# Nanobody replacements against a Nonomuraea PH domain-containing protein

The target was a PH domain-containing protein from Nonomuraea: METDTVMDARAWLELLRGELAERGWDAEIRSIRARPHLWIVNPDDRKLNGMVAAQGDHYRWTWGPVLGRAGNVHGVSDKILHVLRGVS

The starting nanobody, numbered sequentially like the target, was: QVQLVESVGGLVQPGDSLRLSCAASGPTDNITNTAWFRQVPGKEREFVSHIHVAGIANYADSVEGRFTISRDSAKRTVYLQMNTLAPEDTAAYYCAAQILTDTDSRFPDPTESWGQGTLVTVSS

The predicted pose of the binder on its target:
């Protein structure tokens, strides 16, 4: 029987947090209305910030579009850093 | 406390354009993100568009290419230019802002302020 290990939203967000930490960005998981979110703040400019949620097998901005598949943590991290650093 | 006031919406025909504004008053210097959401009665509020204080904008797939969000810092106002409107765009439109309650904390908590909403009707 192929029994998938279904990761919950917090587990997906911990993976993303770890990837961002590898790249020098610290982030914090916050619960909002019992749902976990990853709060990400640009360490050089606190005005550049955002929250990410995990929905199903995707990450998305809470105020924005889908970021990408949860399995592609590195690619999702690239998009987050592109946005929160300003322009590419 | 930040207060947000949306412009008057309207009744328009398919294909028309309409520009909404969201004027902020109060201690607005700590606003970091502003967004537009919309809601059809009986349905969940949905994301429309968002702009960071740095000017970076994002859009829902359903409006990308038709709607443009912009910010005028001097007037403390965010605009939503809505082009090529269709009946599916009929909704109450709300602006919202995230305000960074700045402290010495590394991760200061954001707060939210919401406008009262404005009705946009696109006749069929």
């Amino acid at each position: 029987m192929e029994t998938d290990t279904v990761m919950d939203a917090r587990a997906w967000l911990e993976l993303l947090r770890g990837e961002l930490a590898e790249r020098g960005w610290d982030a914090e998981i916050r619960s909002i209305r019992a749902r976990p979110h990853l709060w990400i703040v640009n360490p050089d400019d606190r005005k550049l910030n955002g929250m990410v949620a995990a929905q199903g097998d995707h990450y998305r901005w809470t105020w924005g579009p889908v970021l990408g598949r949860a399995g592609n943590v590195h690619g999702v991290s690239d998009k987050i850093l592109h946005v929160l650093r300003g322009v590419s | 406390q930040v207060q947000l006031v949306e412009s008057v919406g309207g009744l328009v025909q398919p294909g028309d354009s309409l520009r909404l504004s969201c004027a902020a008053s109060g201690p607005t210097d700590n606003i970091t993100n502003t967004a537009w959401f919309r809601q059809v009665p009986g349905k969940e509020r949905e994301f429309v568009s968002h702009i960071h204080v740095a000017g970076i904008a994002n859009y829902a797939d359903s409006v990308e290419g038709r709607f443009t969000i912009s910010r005028d810092s001097a007037k403390r106002t965010v605009y939503l230019q809505m082009n090529t409107l269709a009946p599916e765009d009929t909704a109450a439109y709300y602006c919202a802002a995230q305000i960074l309650t700045d402290t010495d904390s590394r991760f200061p908590d954001p707060t939210e302020s919401w406008g009262q909403g404005t009705l946009v009707t696109v006749s069929s």

All structures and changes in binding were computed, and none was checked by measurement.

## Contacts across the CDRs

When N33->Q, I56->V and L100->Y were applied, predicted binding stayed about the same. In CDR1, the longer Q33 kept its contact with target W63 but lost the hydrogen bond to target N49. V56 still touched target G86, while Y100 in CDR3 added a hydrogen bond to target R46, and binder H50 gained one to the target W63 backbone. Gains and losses may have cancelled, and the starting design remained the parent.

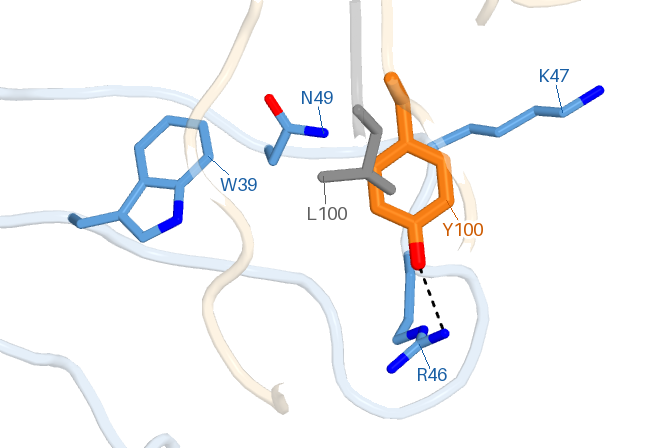
L100->Y is shown near target W39, R46, K47 and N49, with the old side chain gray, the new one orange and target residues blue. Throughout, dashed lines are the polar contacts of just the one model drawn; the text follows the consensus of the predictions, so the two can differ.

Once T32->H and F107->N were in the sequence, predicted affinity was far lower. No reliable pose emerged. In the parent, T32 had rested against target K47, and the F107 ring in CDR3 had covered target D26, A27, E28, W39 and V41. A small polar amide could hardly replace that surface, although the bulkier H32 may also have contributed.

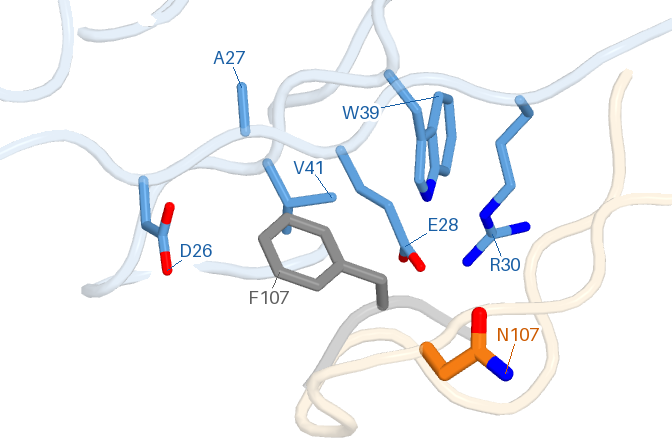
F107->N is shown near target E28, W39 and V41, with the mutant laid onto the parent's pose.

Versus the parent, the mutant carrying A96->S, D104->G and P108->D was predicted to bind worse. Its placement was also uncertain. Among these CDR3 residues, A96 had contacted target W63, D104 had grazed target R46, and the P108 backbone had hydrogen-bonded to target W39. Removing a proline while adding a glycine may have loosened the loop.

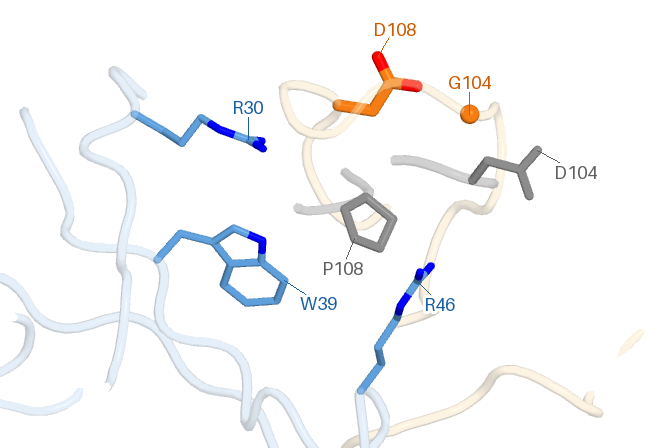
P108->D and D104->G are shown near target R30, W39 and R46, with the mutant laid onto the parent's pose.

## The CDR2 flank and the CDR3 loop

T32->S, I56->V and N58->L together seemed to enhance predicted affinity greatly. S32 kept the contact with target K47. In CDR2, V56 now reached the helical target residue V83 as well as G86, and L58 met target W61, P65 and V83, where asparagine had met only P65. Binder H50 again bonded to the target W63 backbone. Leucine plausibly suited this nonpolar patch better than an amide, though no replacement was tested alone. This mutant became the parent.

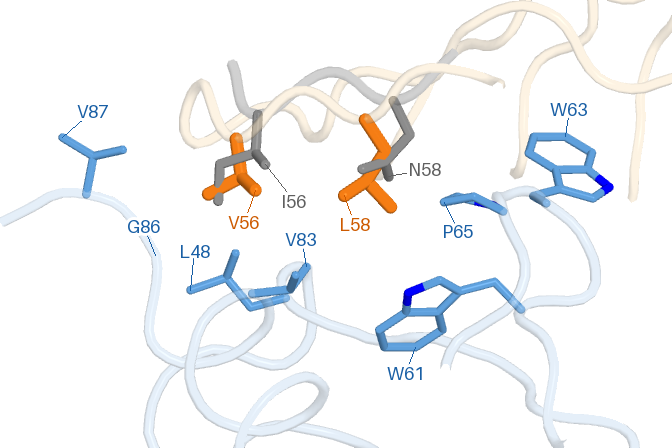
I56->V and N58->L are shown near target W61, P65, V83 and G86.

The predicted effect of D29->E with S105->G was detrimental. E29 in CDR1 preserved a backbone hydrogen bond to target K47, but G105 lost the one serine had made to target R46. Because that bond came from the main chain, glycine's flexibility was a likelier explanation than the missing hydroxyl itself.

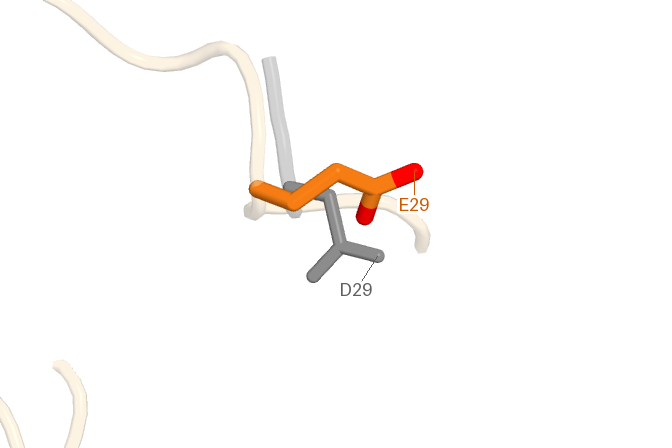
D29->E is shown, with no target residue close enough to be drawn.

When Y59->F and P108->L were applied, modelled binding weakened sharply. Position 59 only brushed target P65 with either ring. L108, however, lost proline's backbone bond to target W39 and its contact with target R46, and the salt bridge from binder R106 to target D26 disappeared. Proline probably held this stretch of CDR3 in shape.

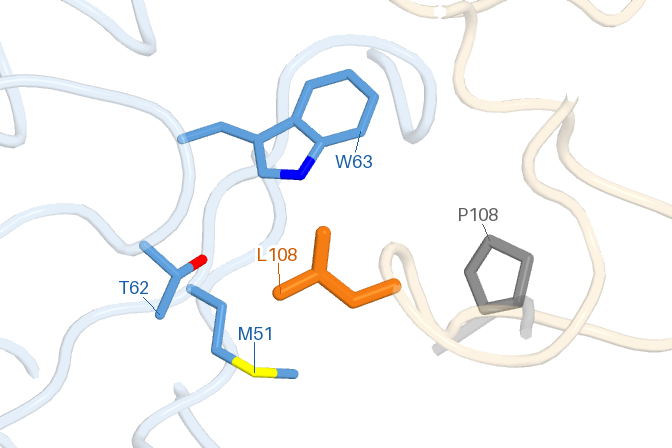
P108->L is shown with target M51, T62 and W63, the parent being laid onto the mutant's pose.

Once T101->I and T103->I were in place, predicted affinity was higher. Neither CDR3 threonine had touched the target consistently, and I101 did not either, but the I103 backbone formed a hydrogen bond to target R46. The isoleucines may have acted through loop conformation, since neither side chain gained a steady contact. Both were carried into the next parent.

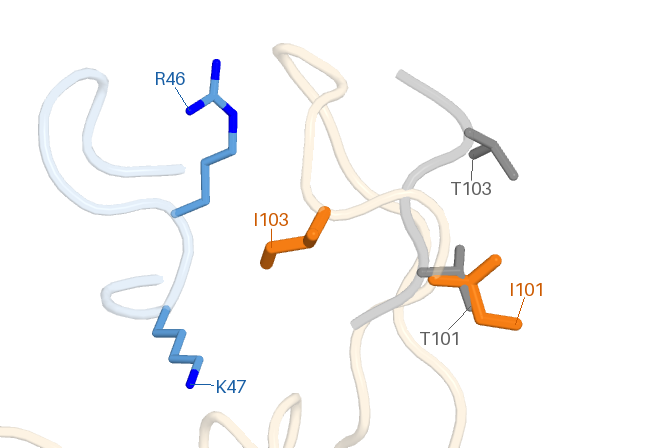
T103->I and T101->I are shown near target R46 and K47, with the parent laid onto the mutant's pose.

## Side chains facing target P65 and W39

Versus that parent, the mutant with D29->T, L58->V and F107->Y was predicted to bind far worse. T29 retained the backbone bond to target K47, and Y107 kept phenylalanine's contacts while adding hydrogen bonds to target A27 and R30. The shorter V58 lost target W61 and V83, and binder N33 and Q98 both lost their bonds to target N49. These losses apparently outweighed the new bonds.

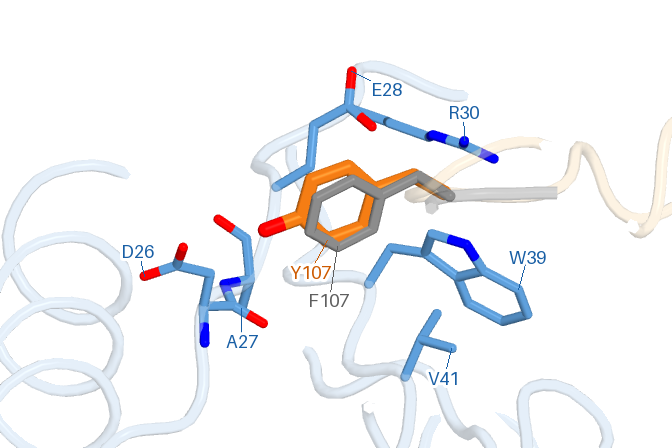
F107->Y is shown among target D26, A27, E28, R30, W39 and V41.

N30->Q, L58->Q and L100->R seemed to diminish predicted affinity severely. The mutant could not be placed with confidence. Binder N30 had been marginal to the interface, whereas L58 had filled the nonpolar patch and L100 had lain against target W39 and K47. Glutamine made position 58 polar again, and R100 may have been repelled by target R46 and K47.

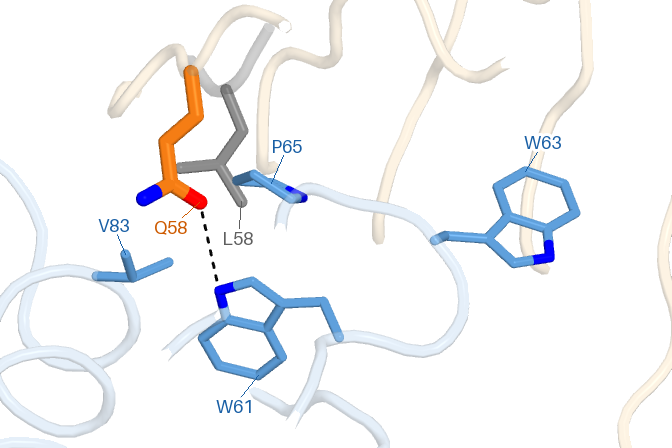
L58->Q is shown near target W61, W63, P65 and V83.

The computed effect of N30->L with L100->M was strongly detrimental. L30 lost the faint contact with target K47. The flexible M100 left target W39 and lay against target R46, K47 and N49, while binder N33 and Q98 again lost their bonds to N49. Methionine may have disturbed that polar network.

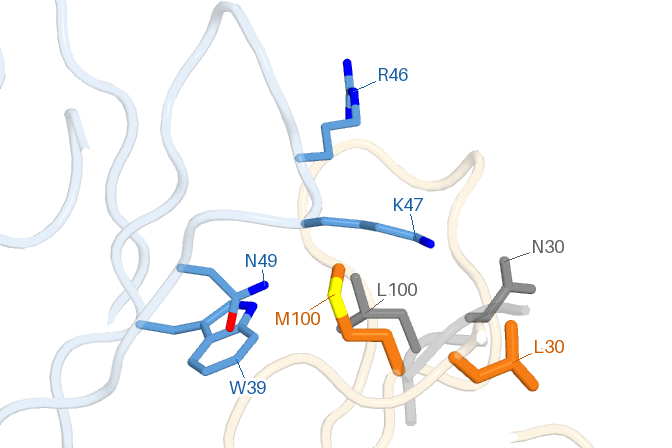
L100->M and N30->L are shown with target W39, R46, K47 and N49.

## CDR2 and the surroundings of target W63

When H52->N was applied alone, predicted binding strengthened. Both side chains touched target L48, but histidine had bonded to the backbone of target N49, whereas asparagine bonded to that of target V83. Binder N33 took over the N49 backbone, V53 reached target L48, and A54 reached target G86. The smaller amide apparently let CDR2 settle closer, and this mutant became the parent.

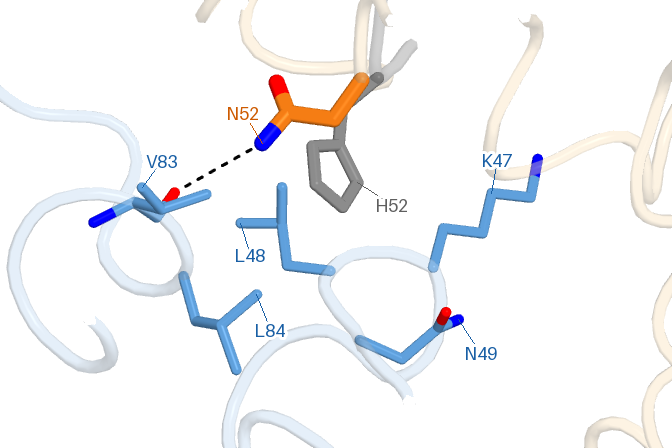
H52->N is shown near target L48, N49 and V83.

Once A35->Y and V56->A were introduced, expected affinity was lower. Y35 added a hydrogen bond to target W63, but binder N33 lost its contact with that residue and H50 lost its bond to the W63 backbone. A56 kept target V83 but no longer reached G86. Tyrosine may have crowded the space around the tryptophan while alanine left a gap.

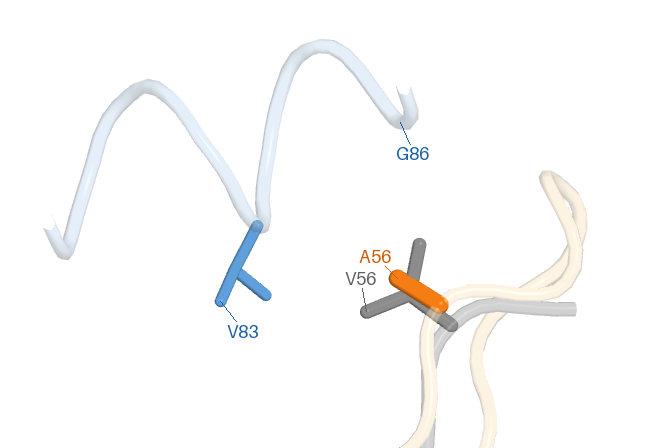
V56->A is shown beside target V83 and G86.

Versus the parent, the mutant bearing V53->W, A54->Y and A97->Q was predicted to bind worse. W53 kept target K47 but lost L48, while Y54 traded target G86 for D45, L48 and V87, hydrogen-bonding to D45. Position 97 remained peripheral. Binder N52 and V56 both lost target V83, suggesting that the large rings displaced CDR2 from the helix.

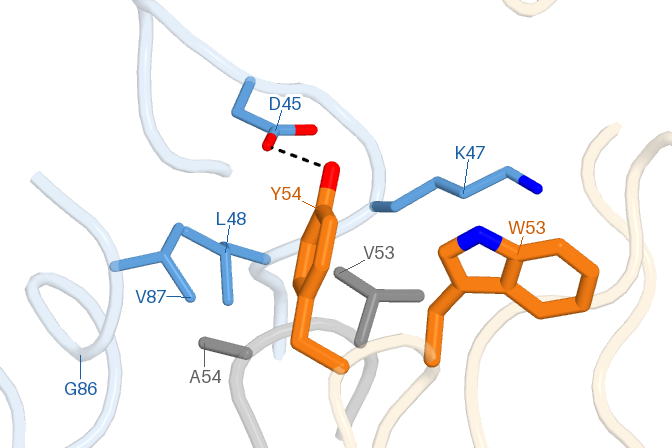
A54->Y and V53->W are shown near target D45, K47, L48, G86 and V87.

## CDR3 along target W39

Q98->R seemed to leave predicted affinity essentially intact. Like glutamine, arginine bonded to target N49 and lay against target W63, and its longer chain also reached target W39. Binder N33 lost its bonds to N49, perhaps offsetting that gain, and the parent was retained.

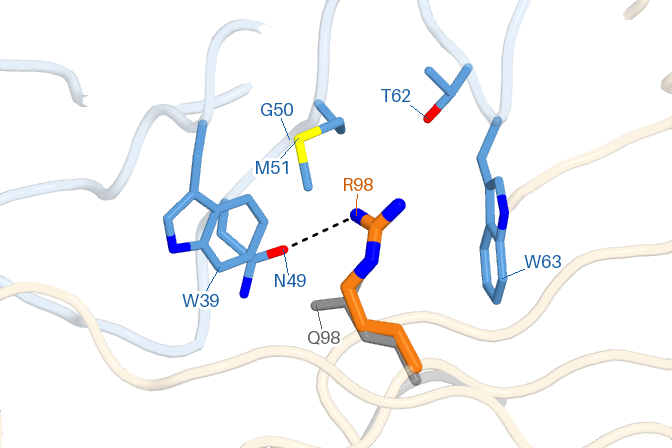
Q98->R is shown near target W39, N49 and W63.

The predicted effect of N52->D, A96->G and L100->F was strongly detrimental. D52 lost the bond to the target V83 backbone, as expected of a carboxylate unable to donate one. G96 nearly lost contact with target W63, and F100 kept target W39 but exchanged K47 for R46. Binder P108 also lost its bond to W39. A new salt bridge from binder D102 to target R46 evidently did not compensate.

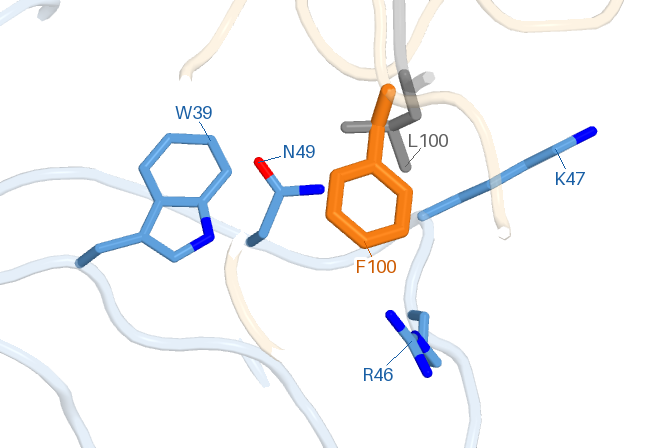
L100->F is shown near target W39, R46, K47 and N49.

When P110->Y was applied, modelled binding remained about the same. Tyrosine lay against target W39 as proline had. Binder L100 shifted from W39 to target R46, and the I103 backbone bond to R46, absent in this parent, returned. The position seemed to tolerate either ring, and the replacement was not kept.

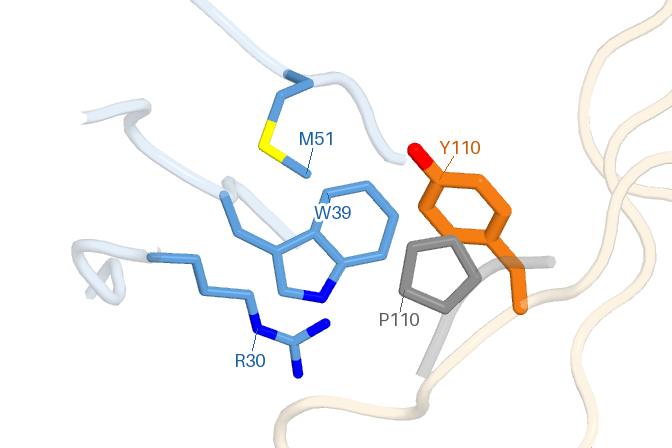
P110->Y is shown near target R30, W39 and M51.

## The interface as a whole

The best design combined T32->S, H52->N, I56->V, N58->L, T101->I and T103->I, and was predicted to bind far better than the start, in a confidently modelled pose: QVQLVESVGGLVQPGDSLRLSCAASGPTDNISNTAWFRQVPGKEREFVSHINVAGVALYADSVEGRFTISRDSAKRTVYLQMNTLAPEDTAAYYCAAQILIDIDSRFPDPTESWGQGTLVTVSS

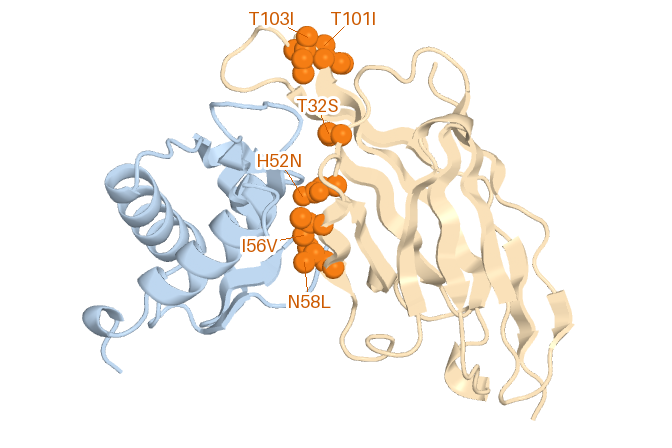
The final complex is shown with the target pale blue, the binder pale orange and the side chains that differ from the start as orange spheres.

The predictions favored a compact CDR2, with a neutral hydrogen-bond donor at 52 for the target V83 backbone, small nonpolar residues at 53, 54 and 56, and leucine at 58 against target W61 and P65. Target W63 was best enclosed by binder F37, F47 and alanines at 35 and 96, while binder N33 and Q98 supplied polar partners for target N49.

In CDR3, the predictions favored leucine at 100, isoleucines at 101 and 103, serine at 105, and phenylalanine and proline at 107 and 108 against target W39 and V41. Binder R106 and D109 paired with target D26 and R30, and positions 98 and 110 tolerated larger side chains. The features to avoid, inferred mostly from combined replacements, were bulky rings at 35, 53 and 54, short or polar residues at 58, a carboxylate at 52, a small polar residue at 107, and anything that loosened CDR3 around P108.